The starting design was a 121-residue nanobody modelled against a largely helical face of bacterial arsenate reductase, with all three of its CDR loops touching the enzyme. Every structure and binding effect described here was computed, and none was measured.

Target sequence: MPQVQFIHYPKCSTCRNAKKYIESKGFQVQERHIVDEPLNKQELRDLIAKSGLDIRKWFNTSGQKYRELGLKDKIGSMSEDELITLLVSDGMLVKRPVIRYGDRVTVGFKQEAVDQVLQA

Starting nanobody: QGQLVESGGGLVQPGGSLRLSCADAGDPSTVVYMAWYRQAPGKERELVARILLFGLIDYADFVKGRFTISRDNAKSTLYLQMNSLKPEDTAMYYCARRSFIDSTGNVRDYWGQGTRVTVSA

Folding the sequences together gives this model.
């Protein structure tokens, strides 16, 4: 049975709700802690490419670390390599959950986006 | 891979200053960030200040402009200038480095043994 890759922060209520939704659709999740098991550069580039989203959409813009670093005013002028390095530097900067099934990836929990990822 | 060695801790009165140093023999081309953490008795280790690539610096809220992190690349040394010290700053202070360890961009954290700071009322 193919598993959904689920990269998350377990204490996040959005992540818990997303997991329950995926399981309610009959899928099993393979969990990975976004902080304790950090994504490397190659993994991040691959996931971002599969998501079809701009790399800046991968930032947890509501997070304390994003605000403390002043990234709102800086992110538009940073190169892709710099942005990848920031995402590797601290898993709390990464928008969560990251959901992958096969070659389809989404970040955050919007039911419609998750439904598109899960369609087999 | 380099070791991290802290120095500069000691006993100081409230309102005083200390400058912590961290000698780092690691390869600077692999560094993602360098940081100071602290741990008071009975508390969890917490970030004090972090200097990342690209000139980004991250301070904990409790610092409130009292501490300044800096790095001297020529001496491979990280500093923490601590001013206006308070009794609640009493803790073991640790230097830390996060570095890339391979071409796929995996990271690893390296820690020093710590230097004690005591702010005595």
């Amino acid at each position: 049975m193919p598993q959904v890759q689920f990269i998350h922060y377990p204490k996040c209520s959005t992540c818990r709700n997303a997991k329950k939704y995926i399981e309610s659709k009959g899928f099993q999740v393979q969990e990975r802690h976004i902080v304790d098991e950090p994504l490397n550069k190659q993994e991040l580039r691959d996931l971002i490419a599969k998501s079809g989203l701009d790399i800046r959409k991968w930032f947890n813009t509501s997070g304390q670390k994003y605000r403390e670093l002043g990234l709102k005013d800086k992110i538009g002028s940073m190169s892709e390599d710099e942005l990848i390095t920031l995402l590797v530097s601290d898993g709390m900067l990464v928008k969560r959950p990251v959901i992958r099934y096969g070659d389809r990836v989404t970040v955050g929990f919007k039911q419609e986006a998750v439904d598109q990822v899960l369609q087999a | 891979q380099g070791q991290l060695v802290e120095s500069g801790g000691g006993l100081v009165q409230p309102g005083g200053s200390l400058r912590l140093s961290c000698a780092d023999a690691g390869d600077p081309s692999t560094v993602v960030y360098m940081a100071w953490y602290r741990q008071a008795p009975g508390k969890e280790r917490e970030l004090v200040a972090r200097i990342l690539l690209f000139g980004l610096i991250d301070y904990a809220d409790f610092v409130k402009g009292r501490f300044t992190i800096s790095r001297d690349n020529a001496k491979s040394t990280l500093y923490l200038q601590m001013n206006s010290l308070k009794p609640e700053d009493t803790a073991m202070y640790y230097c830390a480095r996060r570095s890339f360890i391979d071409s796929t961009g995996n990271v690893r954290d390296y820690w020093g043994q710590g230097t004690r700071v005591t702010v005595s009322a």

Residues are numbered sequentially along each chain, not by an antibody scheme. In CDR1, V32 and Y33 rested on the target's S89. In CDR2, F54 and L56 lay against the target's helices, while R50 and D58 formed salt bridges with its D90 and K65, respectively. CDR3 hydrogen-bonded to the backbone of target S89 through R98 and reached across to the target's N40, K41 and Q42. Each mutant was compared with the parent sequence, meaning the best design up to that point.

The first mutant, D58E, lengthened a CDR2 aspartate that paired with target K65, touched L69 and sat near the similarly charged E68. It came out level in the prediction and was not kept. The glutamate preserved the salt bridge and leaned on K65, but lay near both E68 and D90 of the target, so any gain may have been offset by repulsion.

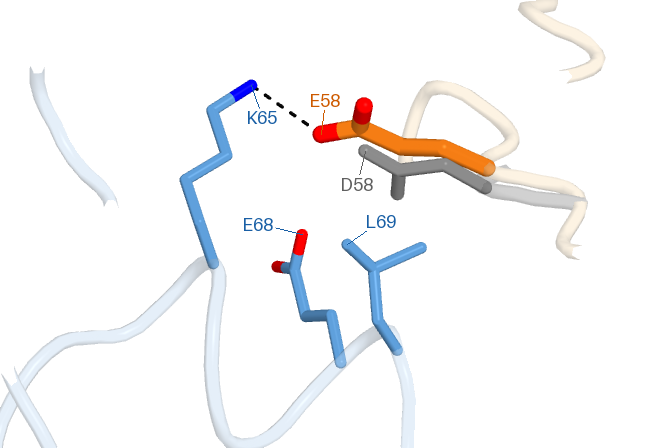
D58E beside target K65, E68 and L69, with the old side chain in gray, the new one in orange and target residues in blue. In every panel, a dashed line is a polar contact in that particular model; the text counts only contacts that most of the models share.

R50N replaced the CDR2 arginine that bridged to target D90 while lying close to the positive K65. This mutant came out behind, and it could not be placed on the target with confidence. A short, neutral asparagine cannot form the salt bridge, which probably contributed.

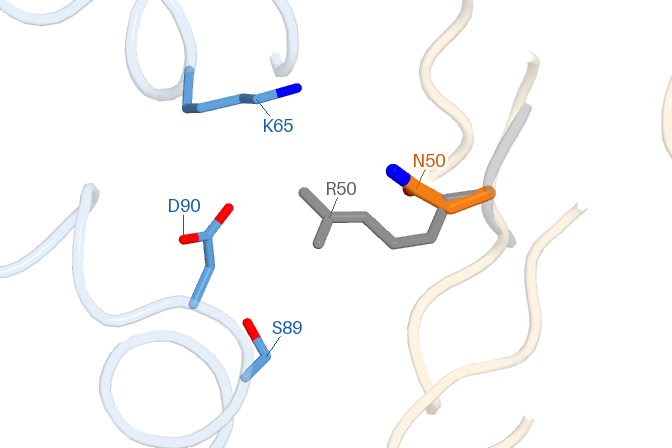
R50N laid onto the parent's pose, with target K65, S89 and D90.

In CDR3, N106 lay against target N40 and hydrogen-bonded to it. The substitution N106L fell far behind in the prediction. No reliable binding arrangement emerged. Leucine is close to asparagine in size but has no polar group in its side chain, and it may be a poor neighbor for the target's amide.

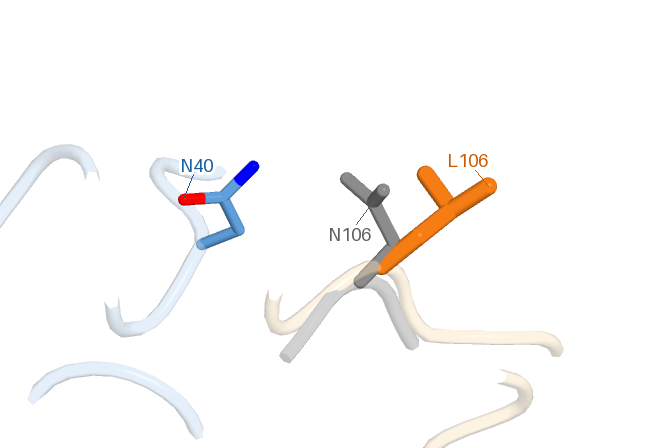
N106L superimposed on the parent's pose, next to target N40.

V32L enlarged the CDR1 valine that rested on target S89. The prediction put it far ahead, and it became the parent sequence. Leucine still touched S89, but other contacts shifted: binder L52 met target L69, binder F54 reached target L86, and binder T104 touched target N40, while binder F100 left target K41. The leucine may have helped by letting the whole nanobody settle a little differently.

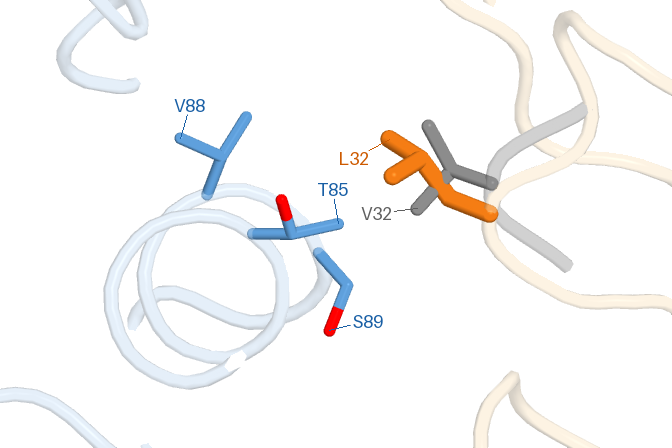
V32L with target T85, V88 and S89.

In this parent, the ring of CDR2 residue F54 covered target M78, E82, T85 and L86. With F54T, the design came out far behind. Its position on the target became uncertain, plausibly because a small, polar threonine cannot cover the surface that an aromatic ring does.

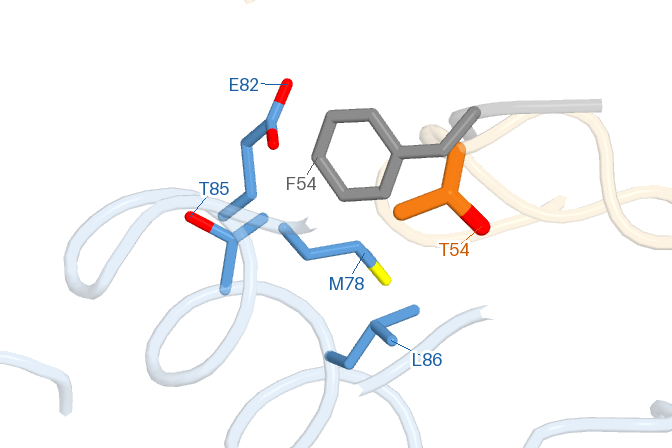
F54T laid onto the parent's pose, among target M78, E82, T85 and L86.

D58Y put an aromatic ring in place of the CDR2 aspartate, which now lay against target E68 and L69 without its earlier salt bridge. The mutant finished behind the parent sequence. Tyrosine touched the target's K65 and E68 but not L69. Removing the like charge beside E68 was evidently not enough, and an acid may still have been useful in the neighborhood of K65.

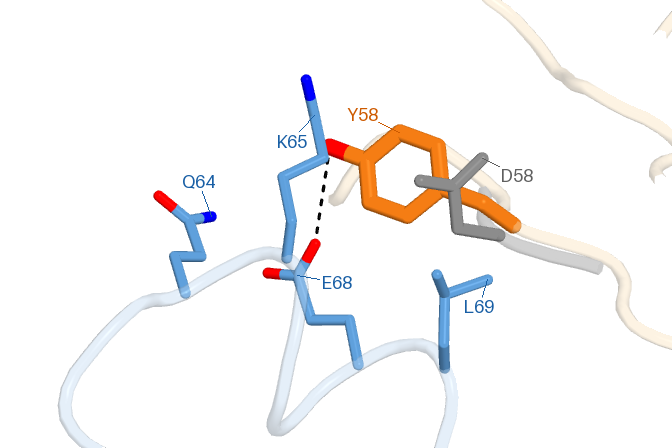
D58Y with target Q64, K65, E68 and L69.

Nearby in CDR2, L56 nestled among target L71, K74 and L86. Its isomer, introduced by L56I, came out behind in the prediction. Isoleucine kept L86 but traded L71 and K74 for L69. Binder L52 and D58 also lost their packing against target L69 and E68, respectively, although binder F100 regained target K41. Branching closer to the backbone seemed to fit this patch less well.

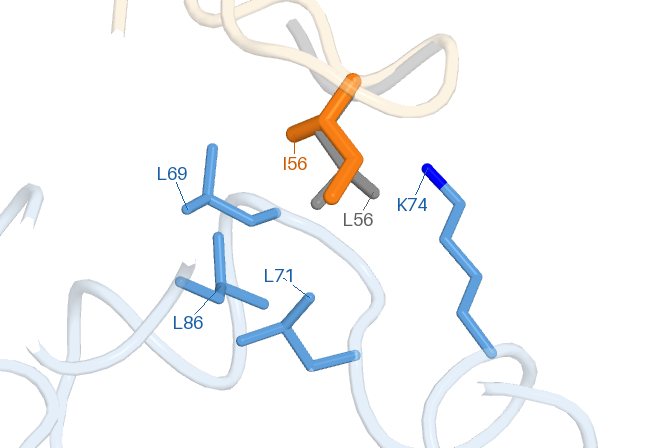
L56I among target L69, L71, K74 and L86.

T104V exchanged a hydroxyl for a methyl in CDR3, where the threonine touched target N40 and Q42 and made backbone-to-backbone hydrogen bonds with K41 and Q42. It came out ahead and was carried forward alongside V32L. Valine no longer touched N40, but it kept the backbone bonds and the contact with Q42. A nonpolar side chain of the same shape may have been easier to shield from water.

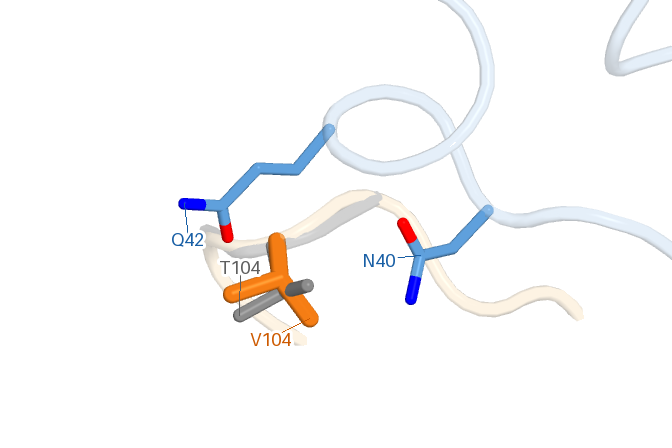
T104V beside target N40 and Q42.

L56N placed an amide where the CDR2 leucine met target L71, K74 and L86. The prediction left this mutant far behind, with no dependable placement on the target. Leucines and the hydrocarbon stem of a lysine make greasy surroundings for asparagine. Together with the isoleucine result, this suggested that both hydrophobicity and shape mattered here.

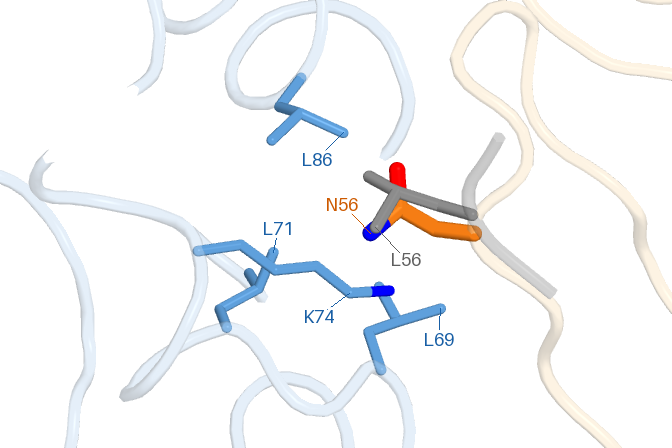
L56N with target L69, L71, K74 and L86.

F100Y added a hydroxyl to the CDR3 ring that sat on target T85 and V88. This mutant moved ahead in the prediction and became the parent sequence. The tyrosine held on to V88 and touched K41 in place of T85. A ring with a polar tip may suit a spot between a valine and a lysine, though no new hydrogen bond was seen.

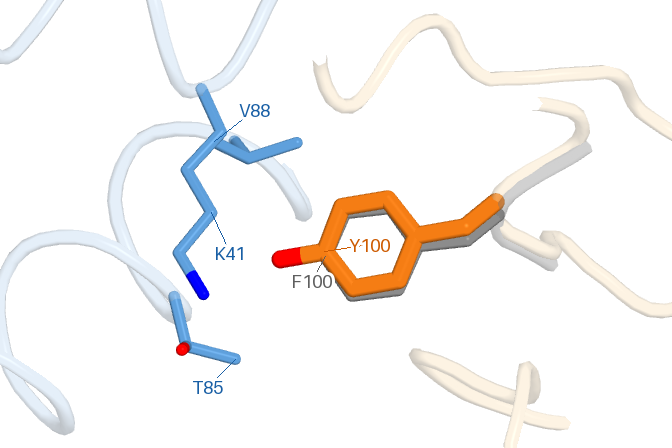
F100Y with target K41, T85 and V88.

R50K kept the positive charge of the CDR2 arginine, which paired with target D90 close to K65. It came out far behind. Lysine made the same salt bridge and had the same like-charged neighbor, so the contacts did not explain the result. Arginine's longer reach and flat, hydrogen-bonding head group, which asparagine also lacked, might be what counted.

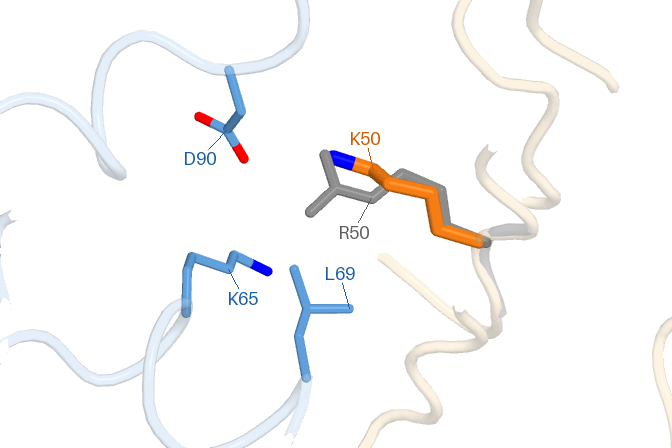
R50K near target K65, L69 and D90.

F54Y added a hydroxyl to the CDR2 ring lying across target M78, E82, T85 and L86. The prediction hardly separated it from the parent sequence, so phenylalanine stayed. Tyrosine touched the same residues. Set beside the threonine mutant, this pointed to the ring as the important feature.

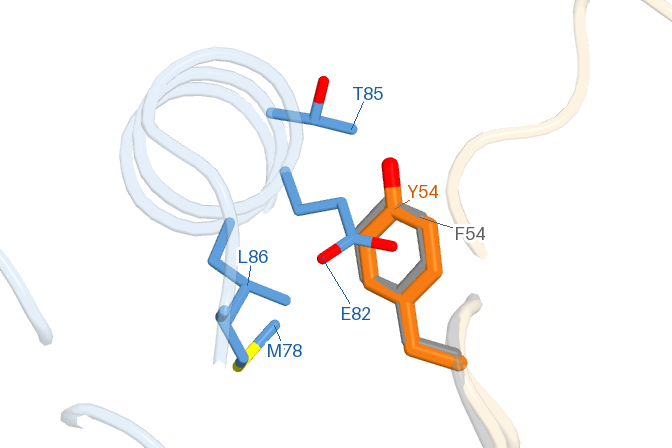
F54Y against target M78, E82, T85 and L86.

D58G removed the CDR2 side chain that lay against target L69 and the negatively charged E68. This design came out behind. Glycine only grazed those residues, and binder F54 lost its contact with target L86. Reduced packing or a looser backbone could be responsible. Of the replacements tried here, only the acidic one had held level.

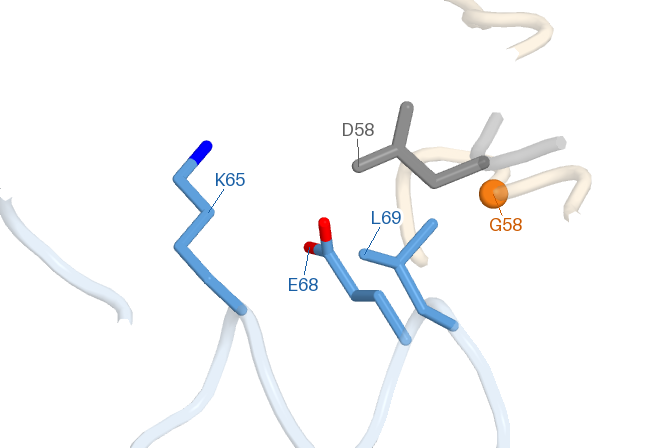
D58G with target K65, E68 and L69.

Y100W enlarged the CDR3 ring that sat between target K41 and V88. In the prediction it fell behind the parent sequence. Tryptophan kept both contacts and added T85, so touching more of the target did not make a better design. The site may prefer tyrosine's smaller ring and polar tip.

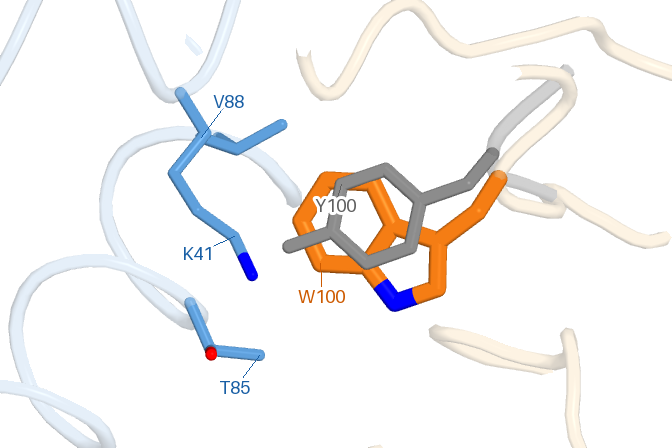
Y100W with target K41, T85 and V88.

V104P altered the CDR3 valine that touched target Q42 and hydrogen-bonded to the backbone of K41 and Q42. The mutant came out far behind, and no convincing complex was predicted. Proline has no backbone NH to donate and restricts the shape of a loop, so it probably disrupted the pairing that both threonine and valine allowed.

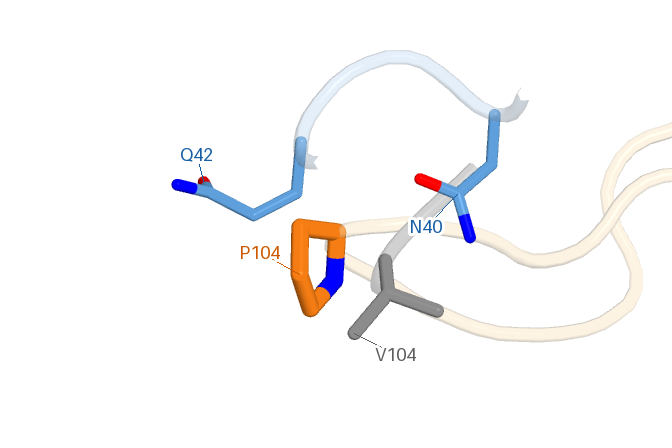
V104P superimposed on the parent's pose, beside target N40 and Q42.

N106S shortened the CDR3 asparagine that touched and hydrogen-bonded to target N40. It landed about even with the parent sequence and was not adopted. Serine scarcely reached N40, binder V104 picked up a contact there, and binder Y100 lost target V88. The hydrogen bond therefore looked dispensable, and leucine's earlier trouble more likely came from its nonpolar bulk.

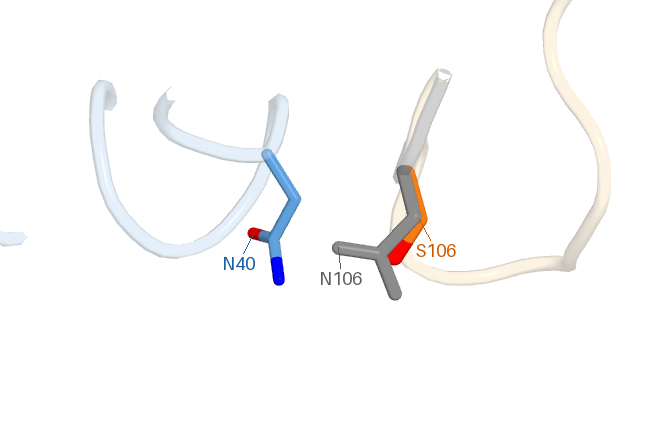
N106S next to target N40.

L32M put a longer, unbranched side chain in place of the CDR1 leucine on target S89. The prediction placed it far behind. Methionine reached target T85 and V88 as well as S89, so its contacts offered no clear explanation. Leucine may have struck a balance, extending further than valine while being less flexible than methionine.

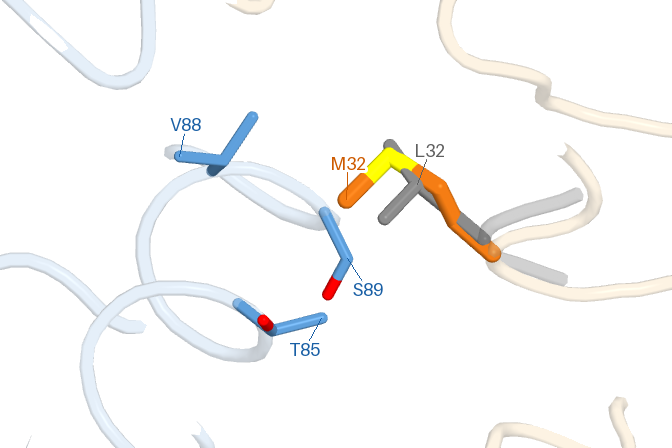
L32M with target T85, V88 and S89.

The best design of the series carried V32L, T104V and F100Y. It came out far ahead of the starting nanobody in the prediction, and its interface was modelled with confidence.

Final nanobody: QGQLVESGGGLVQPGGSLRLSCADAGDPSTVLYMAWYRQAPGKERELVARILLFGLIDYADFVKGRFTISRDNAKSTLYLQMNSLKPEDTAMYYCARRSYIDSVGNVRDYWGQGTRVTVSA

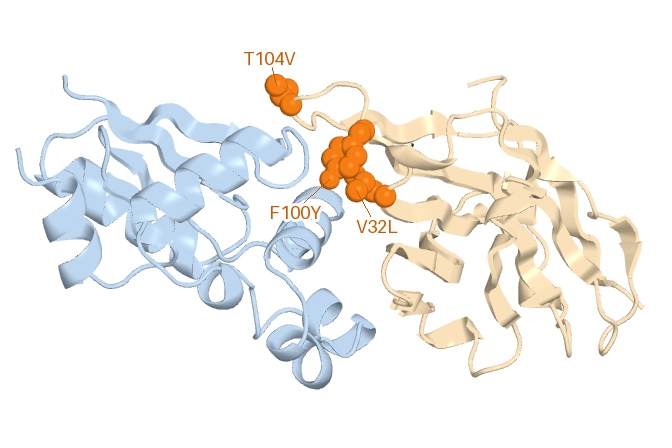
The whole final complex, with the target in pale blue, the binder in pale orange and the side chains changed by V32L, F100Y and T104V as orange spheres.

Against this target, the predictions favored closely fitted hydrophobic side chains on the helical face. That meant leucine at binder position 32 against target S89, leucine at 56 among target L71, K74 and L86, and phenylalanine or tyrosine at 54 over target M78, E82, T85 and L86. At binder position 100, tyrosine was the preferred ring between target K41 and V88.

Around that core, they favored arginine at binder position 50 facing target D90, and an acidic residue at 58. CDR3 did best with valine at 104, its backbone free to pair with target K41 and Q42, and a small polar residue at 106 beside target N40. The choices to avoid, as modelled, were small polar side chains at 54 or 56, glycine or tyrosine at 58, asparagine at 50, proline at 104 and leucine at 106. Even close relatives of the preferred residues carried a predicted cost: isoleucine at 56, tryptophan at 100 and, more severely, methionine at 32 and lysine at 50.